Side-chain replacements in a minibinder against a MarR family regulator

The target was a bacterial MarR family winged helix-turn-helix transcriptional regulator.

Target sequence: MNSAGSATATAEWAVSSQEWDAWRSFLDMRTFLDRELERQLQRDAGLSSADYGILTTLSTAKDRRLRARELGELLAWEKSRVSHQVSRMESRGLVERQECPEDARGTWIAITPEGRRTMLRATRDHGATLRRYFLDVLEPGELEQLAHLSKRVLGVINPSACEIAESPDA

Starting minibinder sequence: PSAAKLERQRQILKKSYREKGYKNAEEGMKRIDIFFEQNKDVEDEEDFAVLYQTLAIFLILLSLS

A model of the two together, with the target as the first chain:
Amino acid sequence: MNSAGSATATAEWAVSSQEWDAWRSFLDMRTFLDRELERQLQRDAGLSSADYGILTTLSTAKDRRLRARELGELLAWEKSRVSHQVSRMESRGLVERQECPEDARGTWIAITPEGRRTMLRATRDHGATLRRYFLDVLEPGELEQLAHLSKRVLGVINPSACEIAESPDA
Amino acid sequence: PSAAKLERQRQILKKSYREKGYKNAEEGMKRIDIFFEQNKDVEDEEDFAVLYQTLAIFLILLSLS
């Protein structure tokens, strides 16, 4: 009997075909939803998700500007990625670098008036896109169920990410 | 929108955000205060609503980092 050393070949840890199908559906849903959200940004404003993330981050900062390091920390991006993306956006007039001669660390990245207008143009239908393709597809209570299961999974993966001890409303 | 309405919205959003207990809660509170101060003179309600949506999107981004 070859299963003596692999008695777990049909054990509880094995992922069933039905479980793989459900997992695949989740992956497909996330992939295509993300694509549709980015397609809306591109269609309405010519923006990538990376462009939009920078613009919203700058727009909510004091004086609508941040140091390059602060921007990278907030986006969880490496320094080279920030620099590359900012250069591309600057060539399109969406952001600008501001040098401060009095401060050797003083490279500011600021959203321009055109960058703000472009961000607002993208934002007008961004929530509506999420509503059309995701929120309005759900049955009553399903969004709360999704929030609840997501928090439970995150609690296993990263216990420190679940710092609130408050019970869900459901 | 009136100054009283904006202040109510600010405090409601800050209370809601604080209660979620994100690691970046202090930064989120600061960004909410900055948003309302920087946009207090926006008179068109639709424009303000779109700007408020950018704040909401940023707060989601911040909570994930």

All structures and binding outcomes described here were computed, and no affinity measurement supports them.

The first variant, Thr54Val in the binder's third helix, left predicted binding essentially unchanged. Threonine had rested against Met119 and Thr123 of the target, and valine, which has the same branched shape without the hydroxyl, kept these contacts and added Thr56. The hydroxyl therefore seemed dispensable. The starting design remained the parent, the best design so far and the basis for the next variant.

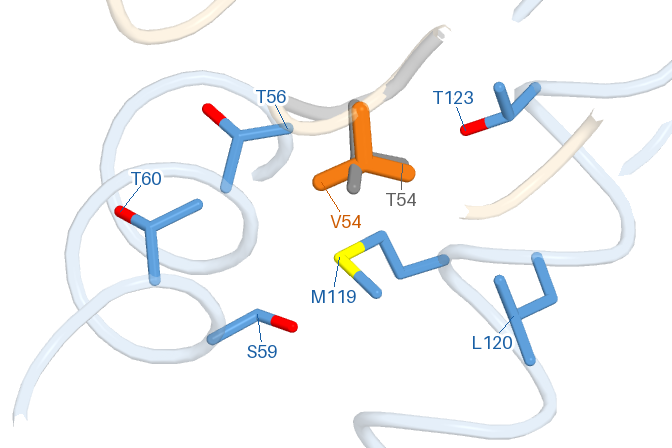
Thr54Val near target Thr56, Met119 and Thr123, with the old side chain in gray, the new one in orange and target residues in blue. Dashes in these pictures mark polar contacts in a single prediction; the discussion ignores those that don't recur across predictions.

Ser65Gln, at the binder's C-terminus, ranked about level with the parent. Serine had only grazed target Leu74, whereas the longer glutamine formed a hydrogen bond to the backbone of Glu73. A bond made from a presumably mobile chain end may be worth little, and the replacement was not kept.

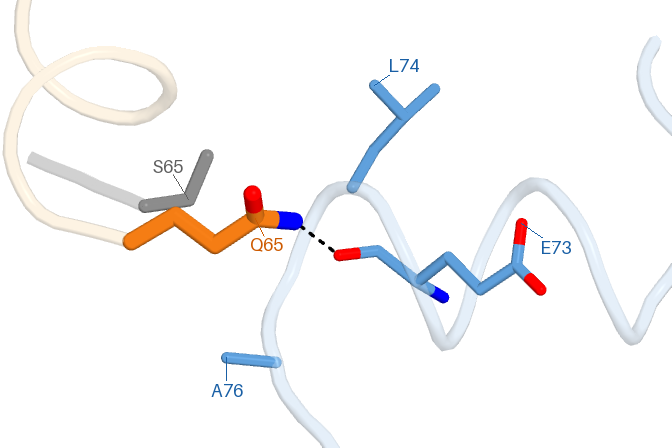
Ser65Gln with target Glu73, Leu74 and Ala76.

Phe58Thr, in the third helix, reduced predicted binding. The phenyl ring had lain against target Thr57 and Thr60. Threonine kept contact with Thr60 and made hydrogen bonds to it and to the Thr56 backbone, but no longer covered Thr57. The new polar bonds apparently did not repay the loss of a broad nonpolar surface, even though the neighboring target residues were themselves polar.

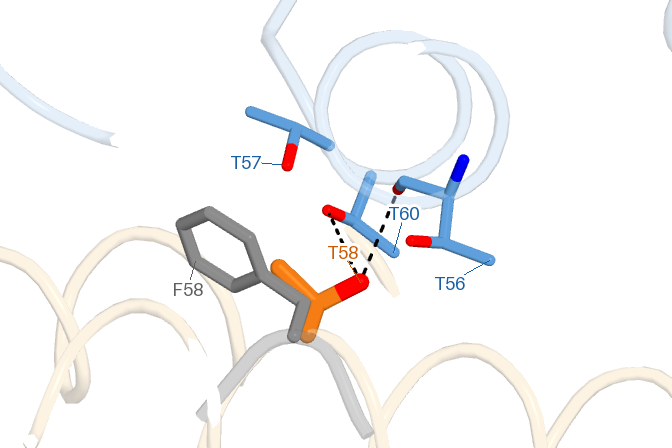
Phe58Thr with target Thr56, Thr57 and Thr60.

With Arg31His, in the second helix, the design ranked far worse. Arginine had formed hydrogen bonds to target Thr60 and the backbone of Thr57 while leaning against Thr60 and Ala61. Histidine bonded only to Thr60, through its side chain and backbone. The shorter ring probably could not supply arginine's combination of reach and surface contact.

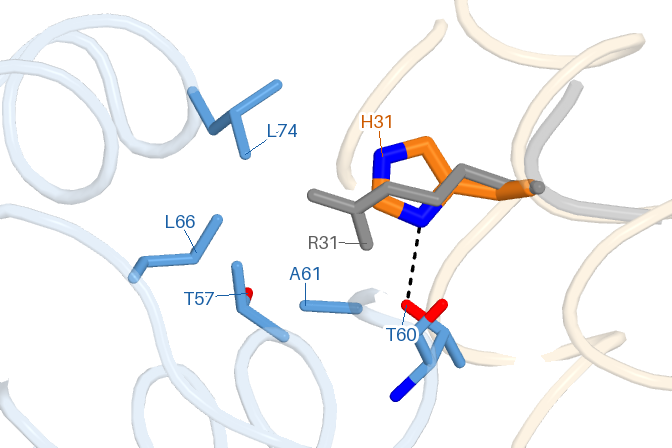
Arg31His with target Thr57, Thr60 and Ala61.

Gln53Arg, in the third helix, sharply reduced predicted binding. Glutamine had made only glancing contact with target Thr123 and Gly127, and arginine was just as loosely engaged with Thr123 and Arg124. These contacts did not explain so large a loss, although a new positive charge beside target Arg124 may have been unfavorable.

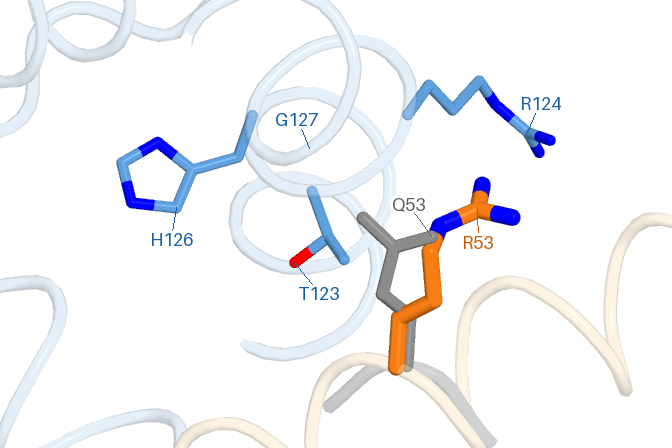
Gln53Arg with target Thr123, Arg124 and Gly127.

The Leu51Gly variant, also altered in the third helix, ranked worse than the parent. Leucine had met target Leu120 in a hydrophobic contact, and glycine had no side chain to offer in its place. Binder Asn39 also lost its hydrogen bonds to target Arg64 and Arg116. Both the vacated space and glycine's tendency to loosen a helix could have contributed.

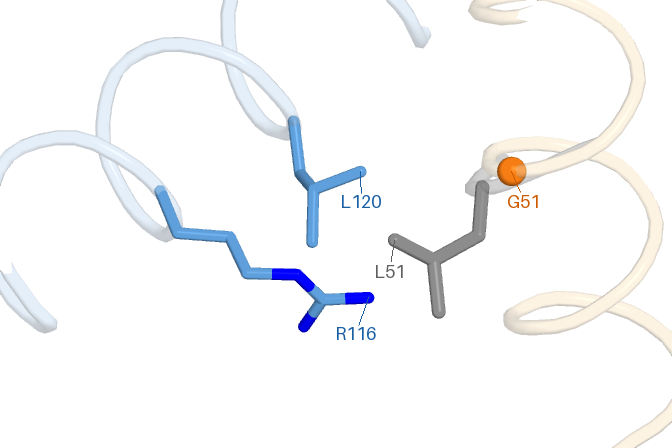
Leu51Gly with target Arg116 and Leu120.

For Leu55Pro, predicted binding was greatly reduced. Leucine had merely brushed target Thr60, yet the variant could not be placed reliably on the target. Proline lacks the amide hydrogen needed for helical hydrogen bonding, so the likely cause was distortion of the third helix, which carried much of the interface.

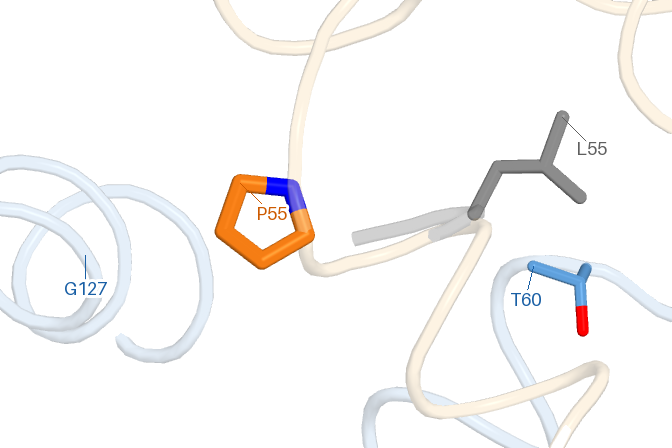
Leu55Pro laid onto the earlier design's pose, with target Thr60 and Gly127.

Asp47Glu, near the start of the third helix, improved predicted binding. Aspartate had formed a salt bridge with target Arg124, which was also paired with binder Glu46. Longer by a methylene group, glutamate paired with target Arg116 instead, while binder Asn39 gave up its hydrogen bond to that residue. Giving each arginine its own acidic partner plausibly accounted for the gain. This variant became the parent.

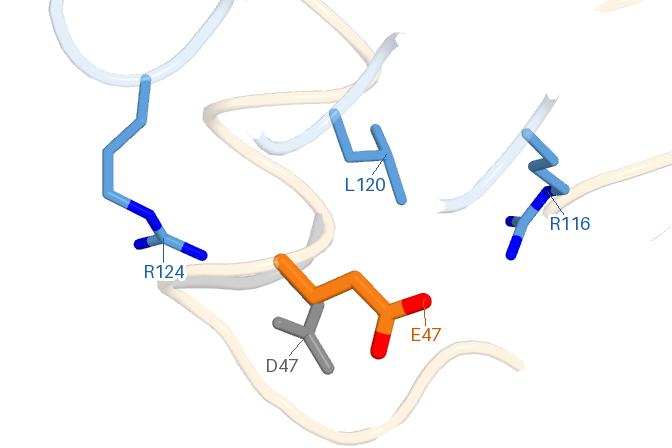
Asp47Glu with target Arg116, Leu120 and Arg124.

Arg31Val ranked far worse than the new parent. No trustworthy arrangement of the complex emerged, so the contacts of valine could not be assessed. A short, nonpolar side chain could not, however, have reproduced the hydrogen bonds that arginine made to target Thr57 and Thr60.

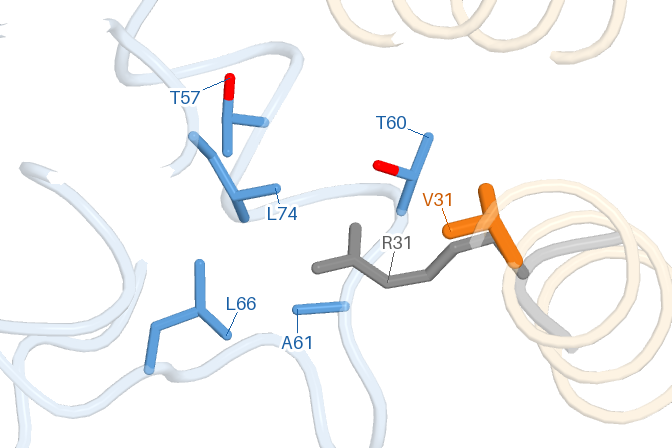
Arg31Val with target Thr57, Thr60 and Ala61.

Leu51Phe brought a large reduction in predicted binding. The ring retained leucine's contact with target Leu120 and extended to Arg116 and Met119, so the added contacts gave no warning of the loss. Taken with the glycine variant, this suggested a space suited to a medium-sized aliphatic group, in which a rigid ring fitted poorly.

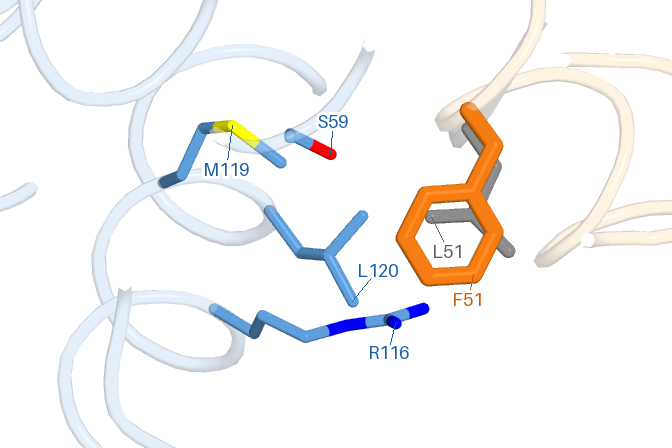
Leu51Phe with target Arg116, Met119 and Leu120.

When Arg31Ser was tried, the design ranked far worse. Serine lay only at the fringe of target Thr60, without arginine's hydrogen bonds or its contact with Ala61. Aromatic, nonpolar and small polar replacements had now all been costly here, which pointed to a need for length and hydrogen-bond donors together.

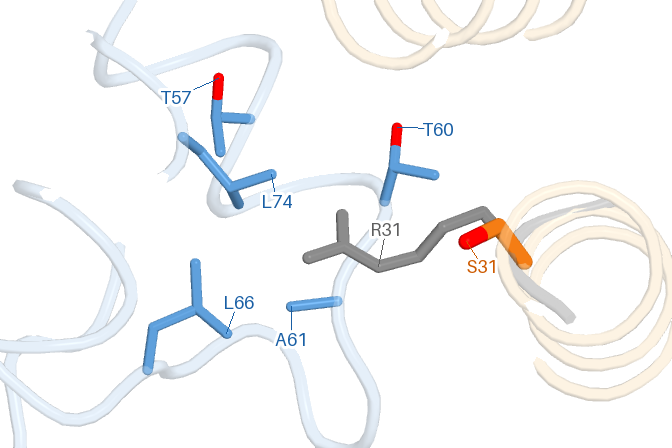
Arg31Ser with target Thr57, Thr60 and Ala61.

Gln38Ala, in the second helix, reduced predicted binding. Glutamine had formed hydrogen bonds to the backbone of Ala61 and Asp63 in a target loop and had rested against Arg64. Alanine made no lasting contact. The hydrogen bond from binder Asn39 to target Arg64 and the salt bridge from binder Glu47 to target Arg116 also disappeared, suggesting that the glutamine helped hold this whole region in register.

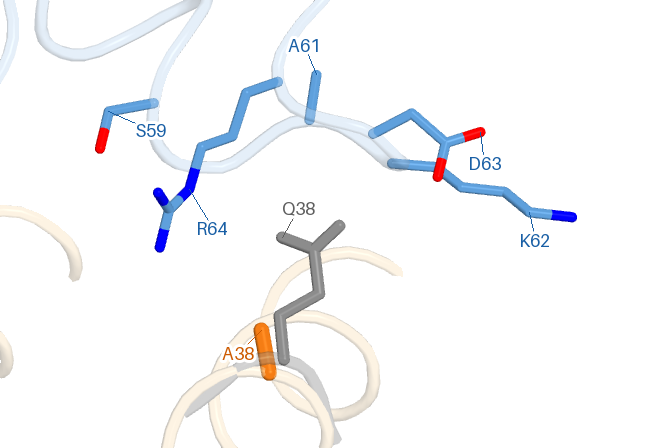
Gln38Ala with target Ala61, Asp63 and Arg64.

A variant combining Gln53Arg and Thr54Ile ranked far worse. Arg53 again only skimmed target Thr123 and Arg124, while Ile54 added Thr56 to threonine's contacts with Met119 and Thr123. Elsewhere, binder Arg31 lost its bond to the target Thr57 backbone, and binder Ile57 parted from target Tyr52. Since Gln53Arg alone had been very costly in the earlier parent, it may have sufficed for this result, and the effect of isoleucine remained unknown.

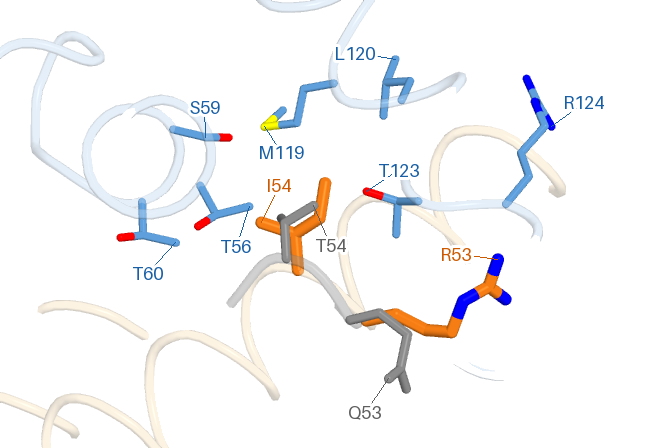
Thr54Ile and Gln53Arg with target Thr56, Met119, Thr123 and Arg124.

With Phe58Tyr, predicted binding was reduced. Tyrosine lay against target Thr57 and Thr60 just as phenylalanine had, so the contacts offered no explanation. Its hydroxyl gained no hydrogen bond to the target and may have been costly to bury. Both polar replacements at this position had thus fared worse than the plain phenyl ring.

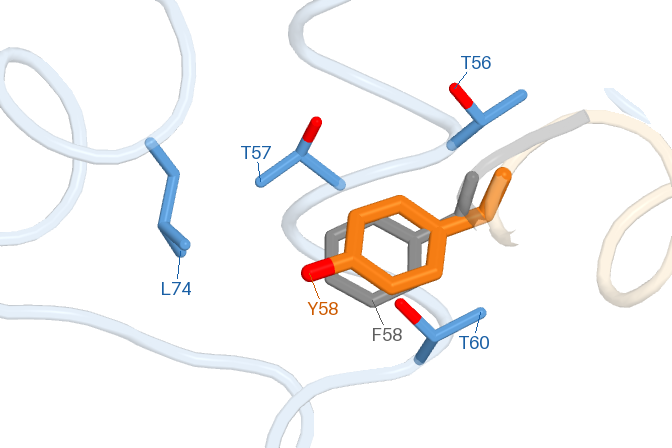
Phe58Tyr with target Thr56, Thr57 and Thr60.

Ile34Ala in the second helix and Ile57Phe in the third together produced a variant that ranked far worse. Alanine still touched target Lys62, though with less surface to offer than isoleucine. Phenylalanine lost the contact that Ile57 had made with target Tyr52 and came only loosely against Thr56. Either replacement could have impaired the fit, and neither was tested alone.

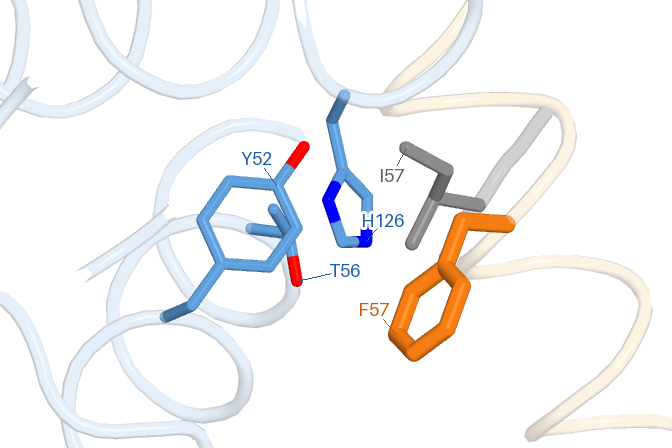
Ile57Phe with target Tyr52, Thr56 and His126.

Leu61Arg, toward the end of the third helix, improved predicted binding. Leucine had scarcely reached target Gly53. Arginine settled against that glycine and formed hydrogen bonds to its backbone and to Thr56 and Thr57. Glycine leaves a helix backbone exposed, and together with the nearby threonine hydroxyls it probably offered a good set of acceptors for a guanidinium group. The variant, which retained Glu47, became the parent.

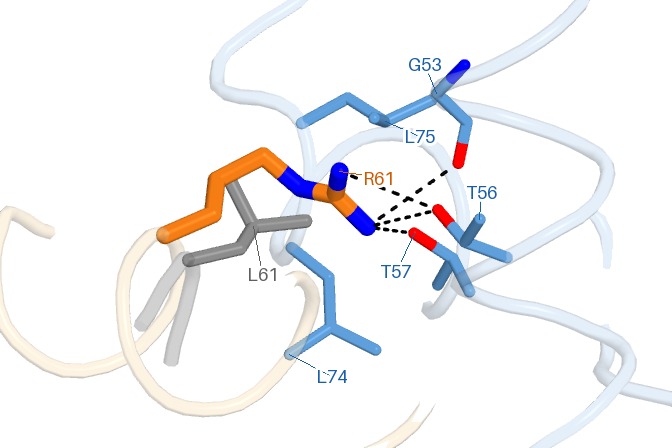
Leu61Arg with target Gly53, Thr56 and Thr57.

Gly21Lys, in a binder loop, left the ranking much as it was. Glycine had made a marginal contact with Ile164 near the target's C-terminus, and lysine found no stable partner despite the acidic residues in that segment. The position appeared to lie outside the working interface, and the parent was retained.

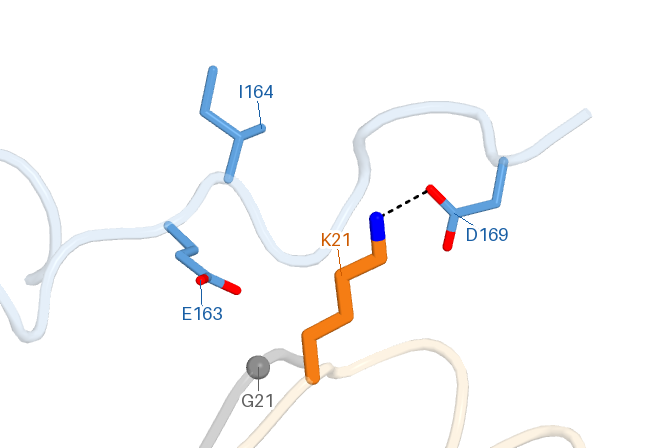
Gly21Lys with target Glu163, Ile164 and Asp169.

When Thr54Val and Ser65Gln were introduced together, predicted binding improved. Valine again added target Thr56 to the contacts with Met119 and Thr123. Glutamine lightly touched target Leu74, Leu75 and Ala76, where serine in this parent had made no consistent contact. Each replacement had been neutral in the starting design, so the gain could have reflected small effects adding up or the new setting provided by Glu47 and Arg61. Neither could be credited alone, and both were kept.

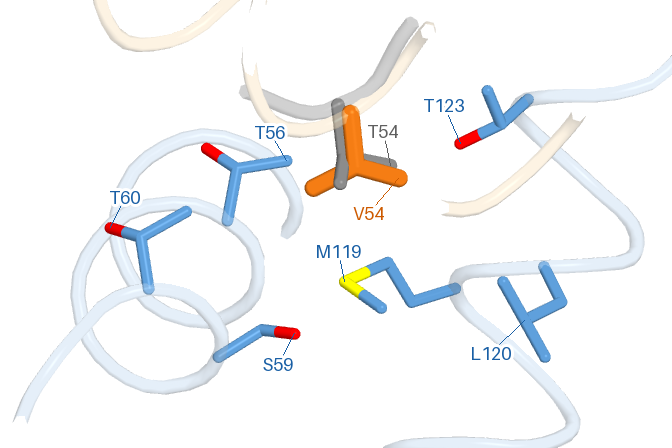
Thr54Val with target Thr56, Met119 and Thr123.

This last variant was the best overall. It carried Asp47Glu, Thr54Val, Leu61Arg and Ser65Gln, had a confidently modelled interface, and ranked far better in predicted binding than the starting design.

Final minibinder sequence: PSAAKLERQRQILKKSYREKGYKNAEEGMKRIDIFFEQNKDVEDEEEFAVLYQVLAIFLIRLSLQ

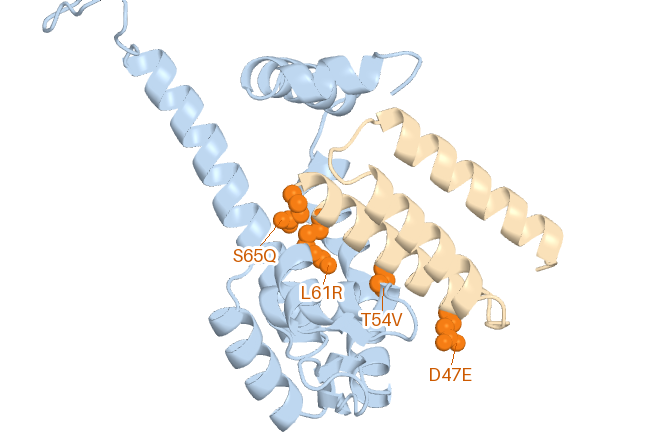
The final complex, with the target in pale blue, the binder in pale orange and the side chains that differ from the start as orange spheres.

The predictions favored a binder whose third helix presented closely fitted nonpolar side chains to the target helices bearing Tyr52 to Thr60 and Arg116 to Arg124. Binder position 51 was best served by leucine against target Leu120, and position 58 by phenylalanine against target Thr57 and Thr60. Position 54 accepted a small branched residue, threonine or valine, beside target Met119 and Thr123. Binder Val50, Ile57 and, from the second helix, Ile34 completed the nonpolar contacts, although their individual importance was not established.

Around this core, the predictions favored long polar side chains able to reach specific partners. Binder Arg31 and Arg61 bonded to target threonines and backbone groups along the stretch from Gly53 to Thr60, while binder Gln38, assisted by Asn39, held the target loop from Ala61 to Arg64. Binder Glu46 and Glu47 met the charges of target Arg124 and Arg116, respectively, and binder Gln53 bonded to the target Thr123 backbone in the final model.

The predictions disfavored shortening binder Arg31 or Gln38, placing arginine at position 53, introducing proline at position 55, changing Leu51 to a much smaller or larger residue, and putting a hydroxyl-bearing side chain at position 58. Extra contacts alone were a poor guide to predicted binding, which appeared to depend more on whether a side chain's length, shape and polarity matched its site.